User: My target is Fe2+ transport system protein A from Bifidobacterium: MDTTPPAGPGTATPTRGPRTLAGCRAGDTVIVDGIDLDERHRFRLMELGLRAGVVIRVVQRSGFGGRVVARGPERIALDGGTARAIRVRISDDTEETTR
My starting antibody Fv is: VH: EVQLVESGGGLVQPGGSLRLSCAASGFTFSDYYMNWVRQAPGKGLEWVGEIEVESEGYTTHYAESVKGRFTISRDDSKNSLYLQMNSLKTEDTAVYYCARGPDADLPHFERNADKMPWGQGTTVTVSS VL: DIVMTQTPLSLSVTPGQPASISCKSSQSLLDYDGSAFLNWVLQKPGQSPQRLIYEASNRDSGVPDRFSGSGSGTDFTLKISRVEAEDVGVYYCMQTLGLITFGQGTKLEIK

Computed backbone of the complex, before any changes:
């Protein structure tokens, strides 16, 4: 006899979230996790506010895998190589939800 | 040497279908974004679409003029890019080029310097 | 889509004289680092296109130094300091910041 899942809803969070900004779609909201570029370019992005913990929104896709992101009122255009180098995370909820 | 060779062009009636191929050599095909660009007789260049790499889910993007009718795919094991064209219109008459985009892993400062080779083109004629 | 507008659409130039082609985009082509995603492409008669200039002003390898690109933001210019017979063809600006679009093309002819 099979059993229905018991309470279920907080069971699993699929881990399908993007790993870099290049995996994001227009409308996605993500948290910057880190920047894997040489020091000069990393520092430039951090000066623009793209540093670990910052929430950004993907506004549009660009050619060759690029992205335009928003941080508050600011828009920042990133080529595909830069977007692949910006690690992102979704909310990492270790807390179960009772769904 | 980087080479891109298109094939599969021909004469087709409106409403018909045709599949174009682009054979790539001289580079690691699976690392690169790939594009289709077309040129109607006596007209300028028009981007048709692009396909991203495997790590990005082979995501495709299309010009509005072809969206819903054309499908770009790739087979990395065969170093080949494809364009499936359905519901063809006379406006689709053109020379179709494949063009290599940049290496998907290149950092920003190297990306635009990467060469952007084009094939020789294959001719599609849509006519009754 | 980013609209690219070229002027003029046609040029007829005496050999040895300069030529200048303007390209305007409907929005800025600068990225976060100030680089411009603007390219110039030449299609010679009977040939497939070839890129000449990337990032607005950098020549691809093998491109003669009589070709120069300039501009920033939305306004870009390609100049040929002394036009030669081999320069005949159609010149396109092409942006790669958004989904790729081309200008209408500028046909260069020799008088």
């Amino acid at each position: 006899m099979d059993t229905t899942p018991p309470a279920g809803p907080g069971t699993a969070t699929p881990t399908r979230g993007p790993r870099t900004l290049a995996g994001c779609r227009a409308g996605d909201t993500v948290i910057v996790d880190g920047i894997d570029l040489d020091e000069r370019h990393r520092f430039r992005l951090m000066e623009l506010g793209l540093r670990a913990g910052v929430v950004i929104r993907v506004v549009q896709r660009s050619g060759f895998g690029g992205r335009v992101v928003a941080r508050g009122p600011e828009r920042i255009a990133l080529d595909g190589g830069t977007a692949r180098a910006i690690r992102v995370r979704i909310s990492d909820d270790t807390e179960e939800t009772t769904r | 040497e980087v080479q891109l060779v298109e094939s599969g062009g021909g004469l087709v009636q409106p409403g018909g279908s045709l599949r174009l191929s682009c054979a790539a050599s001289g580079f690691t095909f699976s690392d690169y974004y790939m594009n289709w660009v077309r040129q109607a007789p006596g007209k300028g260049l028009e981007w048709v679409g692009e396909i991203e790499v495997e790590s990005e889910g082979y995501t495709t993007h299309y010009a509005e003029s072809v969206k819903g009718r054309f499908t770009i795919s790739r087979d990395d094991s065969k170093n080949s890019l494809y364009l499936q064209m359905n519901s063809l219109k006379t406006e689709d008459t053109a020379v179709y080029y494949c063009a290599r985009g940049p290496d998907a892993d290149l950092p920003h400062f190297e990306r635009n310097a990467d060469k952007m080779p084009w094939g020789q083109g294959t001719t599609v004629t849509v006519s009754s | 889509d980013i609209v690219m507008t070229q002027t003029p659409l046609s040029l007829s130039v005496t050999p040895g004289q300069p030529a200048s082609i303007s390209c305007k985009s409907s929005q800025s082509l600068l990225d976060y680092d100030g680089s411009a995603f603007l390219n110039w492409v030449l299609q010679k008669p009977g040939q497939s296109p070839q890129r000449l200039i990337y990032e607005a002003s950098n020549r691809d390898s093998g491109v003669p130094d009589r070709f120069s690109g300039s501009g920033s933001g939305t306004d870009f210019t390609l100049k040929i300091s002394r036009v030669e017979a081999e320069d005949v063809g159609v010149y396109y600006c092409m942006q790669t910041l958004g989904l790729i679009t081309f200008g209408q093309g500028t046909k260069l002819e020799i008088k």
How does it sit on the target?

Model: With each chain numbered sequentially, target loop residue F64 nestles among heavy-chain Y33, P102 and M116 and light-chain T96 and I100. Light-chain Y32 lies against target H41, R44, L45, L78 and T82, a mostly helical patch. Heavy-chain E56 and D105 form salt bridges with target R84. These structures and all the binding effects, however plausible, are predictions rather than measurements.

User: What does light-chain Y32I do to the strength of the complex?

Model: Besides covering that patch, Y32 makes a backbone hydrogen bond with target A77. The mutation is predicted to weaken the complex, so the starting design remains the parent sequence. No reliable pose emerges, but isoleucine may be too small to replace the ring.

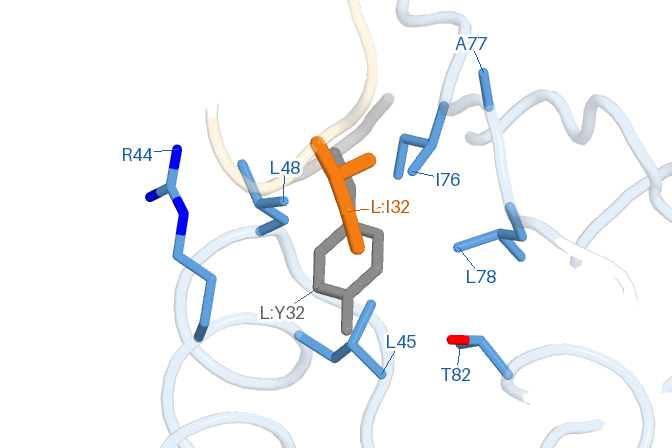
Light-chain Y32I overlaid on the parent pose, with the old side chain gray, the new one orange, and target residues including R44, L45 and L78 blue. Dashes in these pictures mark polar contacts in a single prediction; the discussion ignores those that don't recur across predictions.

User: Should I expect light-chain D33G to boost binding?

Model: D33, in CDR-L1, only grazes target R40, H41 and R44. Expect no real change, and keep the parent sequence. Glycine still brushes R44, and the aspartate side chain probably contributes little.

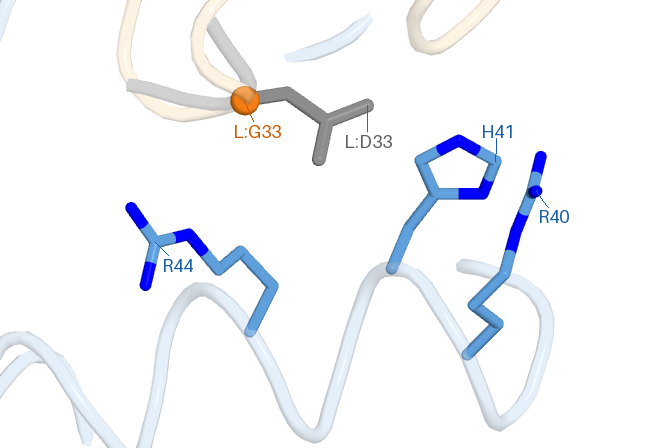
Light-chain D33G beside target R40, H41 and R44.

User: Does the heavy-chain R111Y variant enhance binding?

Model: R111, in CDR-H3, skims target F64, D79, G80 and G81. Yes, predicted binding improves greatly, and this becomes the parent sequence. Tyrosine itself hardly reaches target D79, so its direct contacts don't explain the gain. It may settle the loop, since heavy-chain P107 now meets target L37 and the heavy-chain H108 backbone bonds to D79.

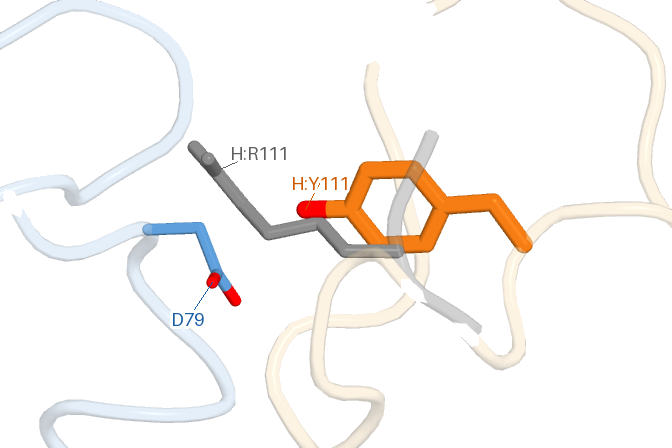
Heavy-chain R111Y near target D79, with the old binder overlaid on the new pose.

User: I'm worried light-chain D31Y might wreck binding. Should I be?

Model: D31 sits near target D79, another negative charge. Yes, binding is predicted to worsen, so D31 stays. Tyrosine rests against target A77, L78 and D79 and hydrogen-bonds to D79 and T82, but light-chain Y32 loses its backbone bond to A77. Disturbing that neighbor may cost more than relieving the repulsion gains.

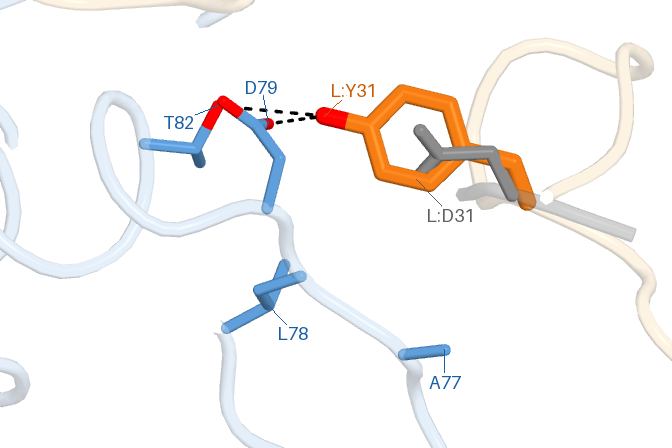
Light-chain D31Y with target A77, L78, D79 and T82.

User: What do heavy-chain P107G and light-chain Y32F together do to the complex?

Model: P107 touches target L37 and T82, while Y32 covers the helical patch. The pair weakens the modelled complex sharply and is dropped. Phenylalanine keeps the ring's packing, but glycine makes no lasting contact, and the salt bridges to target R84 vanish. A floppier CDR-H3 could be responsible, though neither mutation is tested alone.

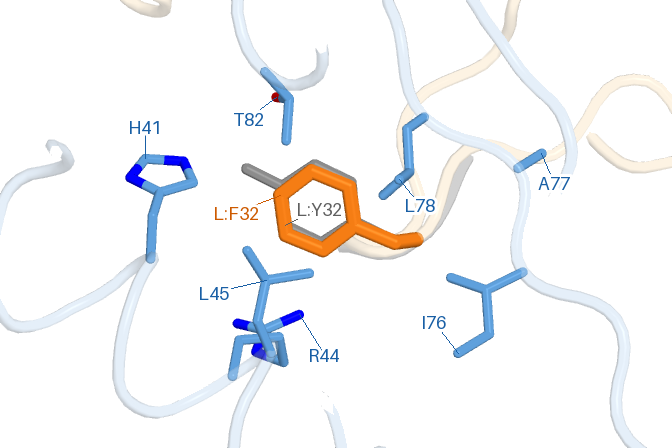
Light-chain Y32F among target residues including H41, R44, L45 and L78.

User: Should I expect a boost from light-chain Y32N?

Model: Y32 supplements its packing with backbone hydrogen bonds to target R44 and A77. No, expect a steep decline, leaving the parent sequence in place. The variant's placement is uncertain, but a small polar amide probably suits target L45 and L78 poorly.

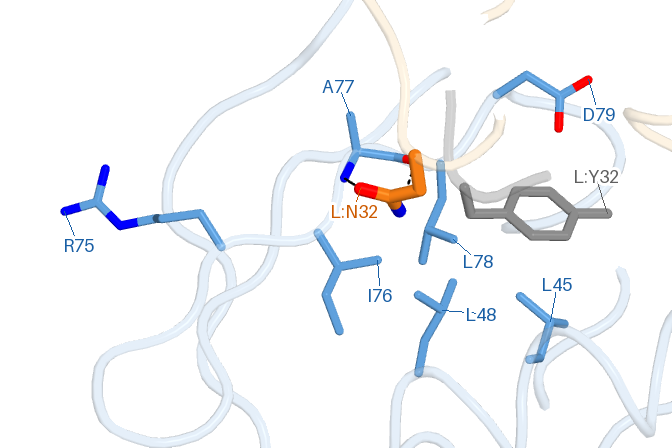
Light-chain Y32N with target residues including L45, L48, A77 and L78.

User: Does heavy-chain Y111A enhance binding to the target?

Model: Y111 has only a glancing contact with target D79. No, alanine reduces predicted binding and is not kept. It holds no stable contact, and nothing else shifts to explain the loss. The ring's bulk may help shape CDR-H3.

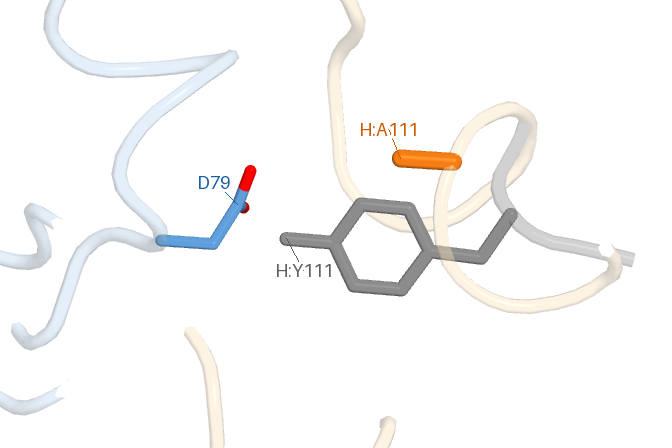
Heavy-chain Y111A near target D79.

User: Should I worry that light-chain Y32W will wreck binding?

Model: Y32 spans target H41, R44, L45, L78 and T82. No, tryptophan is predicted to enhance binding, and it joins the parent sequence. It keeps that packing and the backbone bond to target A77, reaches L37 and L48, and hydrogen-bonds to T82. The larger ring likely fills this hydrophobic patch more fully. Heavy-chain Y111 also gains contacts, while heavy-chain H108 loses its hold on target D79.

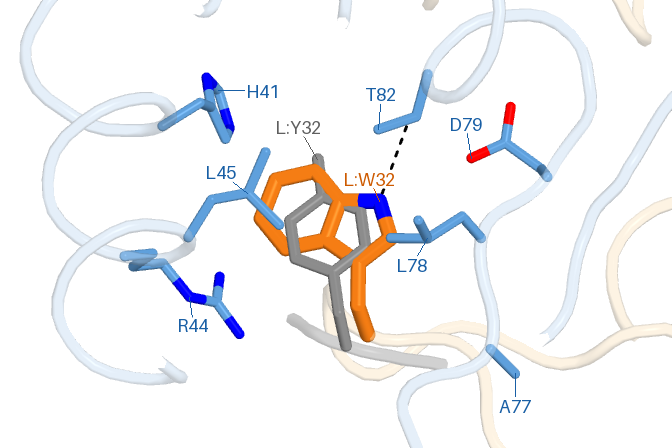
Light-chain Y32W among target residues including H41, L45, L78 and T82.

User: What does heavy-chain E50K do to the strength of the complex?

Model: E50, in CDR-H2, touches target F64 and hydrogen-bonds to its backbone. Lysine weakens the computed complex severely, so E50 stays. It only brushes target G63, F64 and G65, and heavy-chain Y111 loses its own bond to F64. The backbone there probably needs a hydrogen-bond acceptor, which lysine's side chain cannot supply.

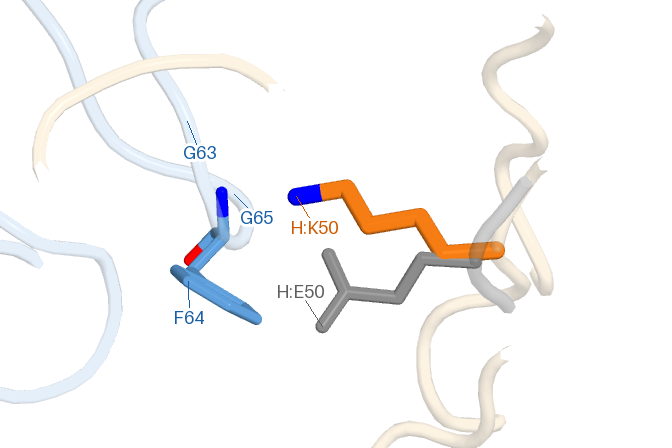
Heavy-chain E50K beside target G63, F64 and G65, with the old binder overlaid on the new pose.

User: Should I expect heavy-chain Y111R to boost binding in this parent sequence?

Model: Y111 now bonds to the target F64 backbone and lies over G80 and G81. No, expect a decline, and keep tyrosine. Arginine finds no steady partner on the target. Glycines leave the helix backbone exposed, which likely suits a flat ring better than a flexible, charged chain.

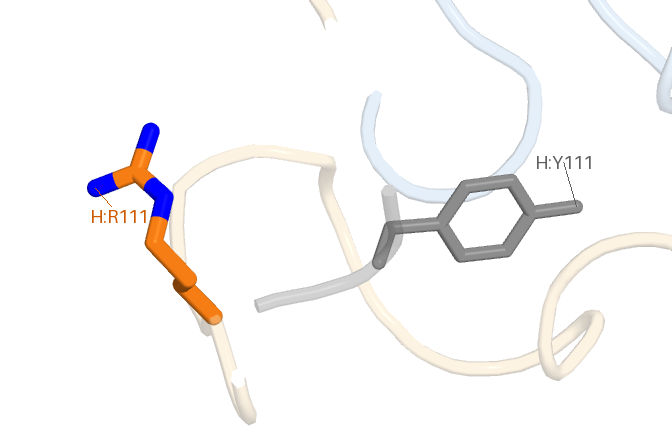
Heavy-chain Y111R, with the old binder overlaid on the new pose and no target residue close enough to draw.

User: Does the heavy-chain Y111W variant enhance binding?

Model: It replaces the same tyrosine, against target F64, G80 and G81. No, predicted binding is essentially unaltered, so Y111 stays. Tryptophan preserves those contacts and adds target R84, suggesting that either ring can do the job.

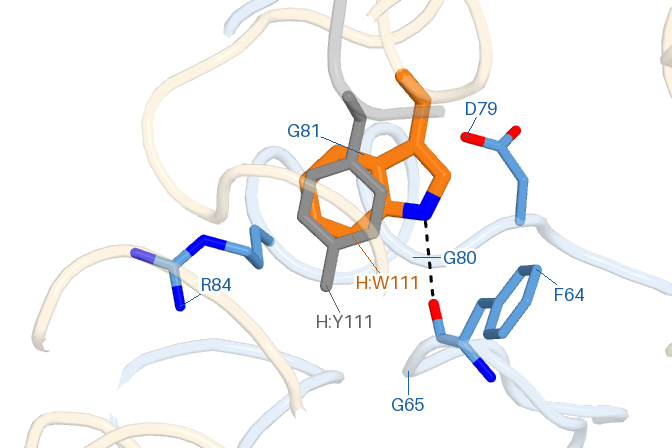
Heavy-chain Y111W with target residues including F64, G80, G81 and R84.

User: I'm worried about combining heavy-chain E52R with light-chain D33T. Should I be?

Model: E52 forms a salt bridge with target R67, while D33 has no persistent contact. Yes, binding is predicted to worsen greatly, and neither is kept. No dependable pose results. Repulsion between the new arginine and R67 is plausible, but the mutations' effects cannot be separated.

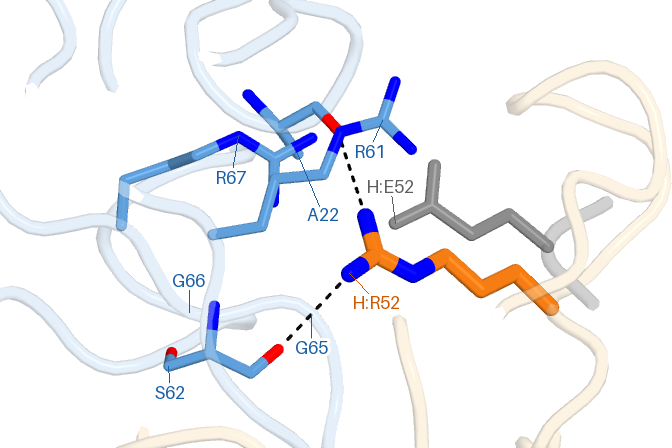
Heavy-chain E52R with target residues including R61 and R67.

User: What does light-chain L97I do to the complex?

Model: L97, in CDR-L3, hydrogen-bonds through its backbone to target strand residues Q60 and S62. Isoleucine weakens predicted binding and is dropped. It keeps the S62 bond and touches target A77, but the Q60 bond goes, as does light-chain F37's packing against target A77 and L78. Branching nearer the backbone may distort the fit.

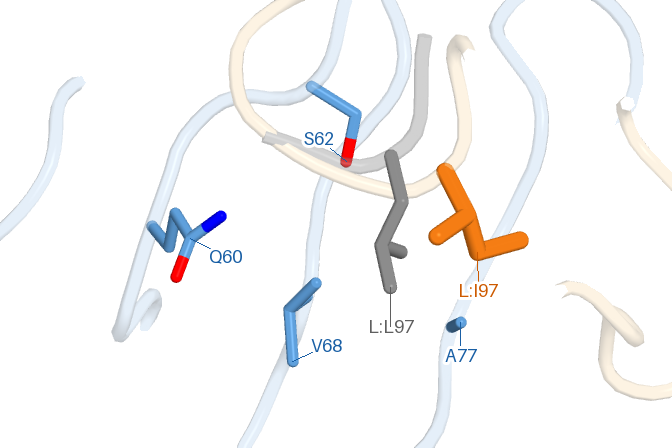
Light-chain L97I with target Q60, S62, V68 and A77.

User: Should I expect heavy-chain Y33W to boost binding?

Model: Y33, in CDR-H1, rests against target F64 and G65. No, expect a large decline, so tyrosine stays. The variant cannot be placed with confidence, but the space around F64 may be too tight for tryptophan.

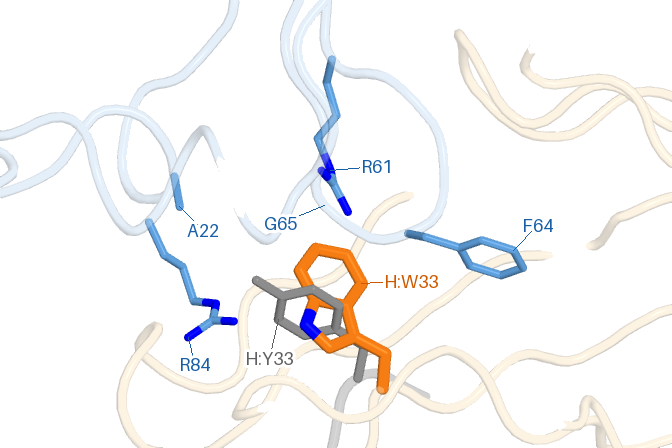
Heavy-chain Y33W with target residues including R61, F64 and G65.

User: Does heavy-chain Y33W enhance binding when paired with light-chain L97F?

Model: Y33 meets target F64 and G65, and L97 bonds to target Q60 and S62. No, modelled binding falls far below that of the parent sequence, which stands. Tryptophan keeps tyrosine's contacts here, phenylalanine trades the backbone bonds for contact with target A77, and heavy-chain Y111 loses its grip. Y33W fares badly alone too, so L97F's share is unclear.

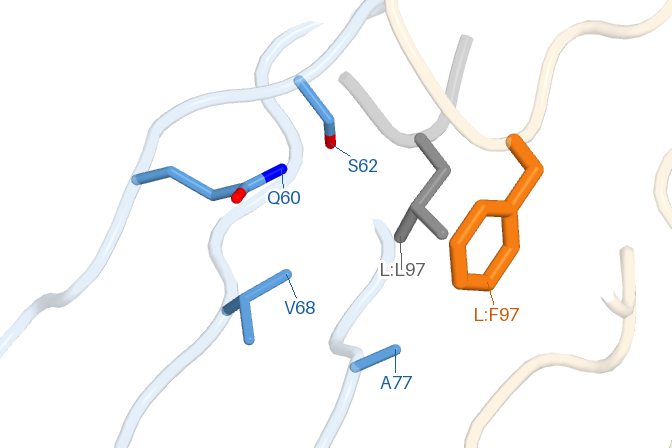
Light-chain L97F with target Q60, S62, V68 and A77.

User: Might heavy-chain A104V with light-chain D31N wreck binding?

Model: The A104 backbone, in CDR-H3, bonds to target R84. D31 bonds to the target D79 backbone despite their like charges. No, the pair is predicted to enhance binding, and both enter the parent sequence. Valine keeps its bond and adds packing against R84. Asparagine keeps its bond too, and adds packing and a hydrogen bond with the D79 side chain. A snugger fit and less repulsion could each help, but neither mutation is isolated.

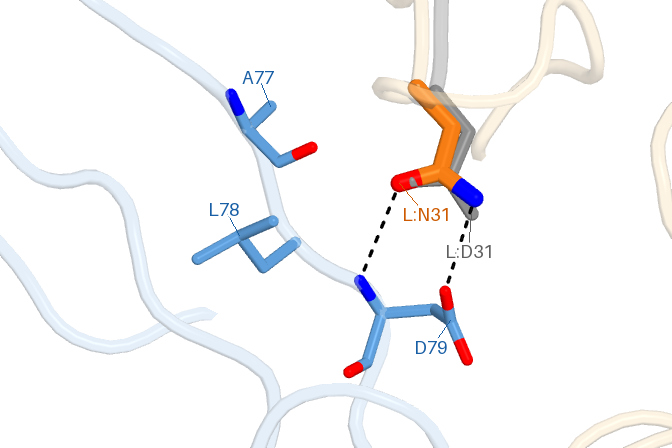
Light-chain D31N beside target A77, L78 and D79.

User: What does heavy-chain T59E do to the strength of the complex?

Model: T59, in CDR-H2, scarcely reaches target R61. Nothing notable is predicted, so the parent sequence holds. Glutamate forms salt bridges with target R25 and R61, but the cost of stripping water from these charges may cancel their attraction.

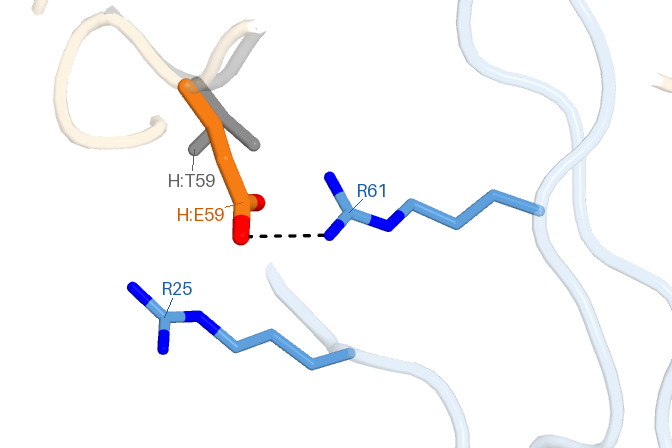
Heavy-chain T59E with target R25 and R61.

User: Should I expect a boost from heavy-chain E52D?

Model: In this parent sequence, E52 only skirts target A22, R61 and R67. No, expect about the same binding, so E52 stays. Aspartate and heavy-chain E50 both gain salt bridges with R61, yet either acid at position 52 seems to suit this basic patch.

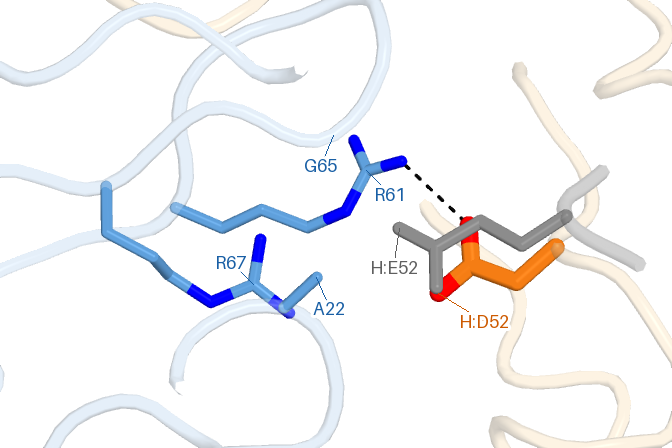
Heavy-chain E52D with target A22, R61, G65 and R67.

User: Which design comes out best overall?

Model: The one carrying heavy-chain A104V and R111Y with light-chain D31N and Y32W: VH: EVQLVESGGGLVQPGGSLRLSCAASGFTFSDYYMNWVRQAPGKGLEWVGEIEVESEGYTTHYAESVKGRFTISRDDSKNSLYLQMNSLKTEDTAVYYCARGPDVDLPHFEYNADKMPWGQGTTVTVSS VL: DIVMTQTPLSLSVTPGQPASISCKSSQSLLNWDGSAFLNWVLQKPGQSPQRLIYEASNRDSGVPDRFSGSGSGTDFTLKISRVEAEDVGVYYCMQTLGLITFGQGTKLEIK
Its interface is confidently modelled, and its predicted binding is far better than the starting design's.

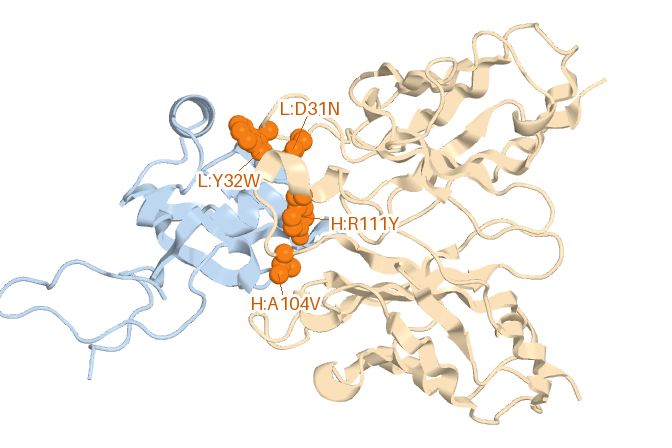
The final complex, with the target pale blue, the binder pale orange, and side chains that differ from the start as orange spheres.

User: What does this target want from a binder?

Model: The predictions favor a large aromatic at light-chain 32, with tryptophan the best tried, against target L45, L48 and L78. They favor tyrosine or tryptophan at heavy-chain 111, covering target G80 and G81 and bonding to the F64 backbone. Around F64, they favor tyrosine at heavy-chain 33 and glutamate as an acceptor at heavy-chain 50, with light-chain L97 bonding to the adjoining strand. Neutral light-chain N31 by target D79 and hydrophobic heavy-chain V104 by target R84 are favored as a pair.

They argue against smaller, nonaromatic residues at light-chain 32, arginine or alanine at heavy-chain 111, isoleucine at light-chain 97, and extra bulk at heavy-chain 33 or light-chain 31. Positive charge is disfavored at heavy-chain 50 and possibly 52, while extra salt bridges to target R25 and R61 bring no clear predicted gain.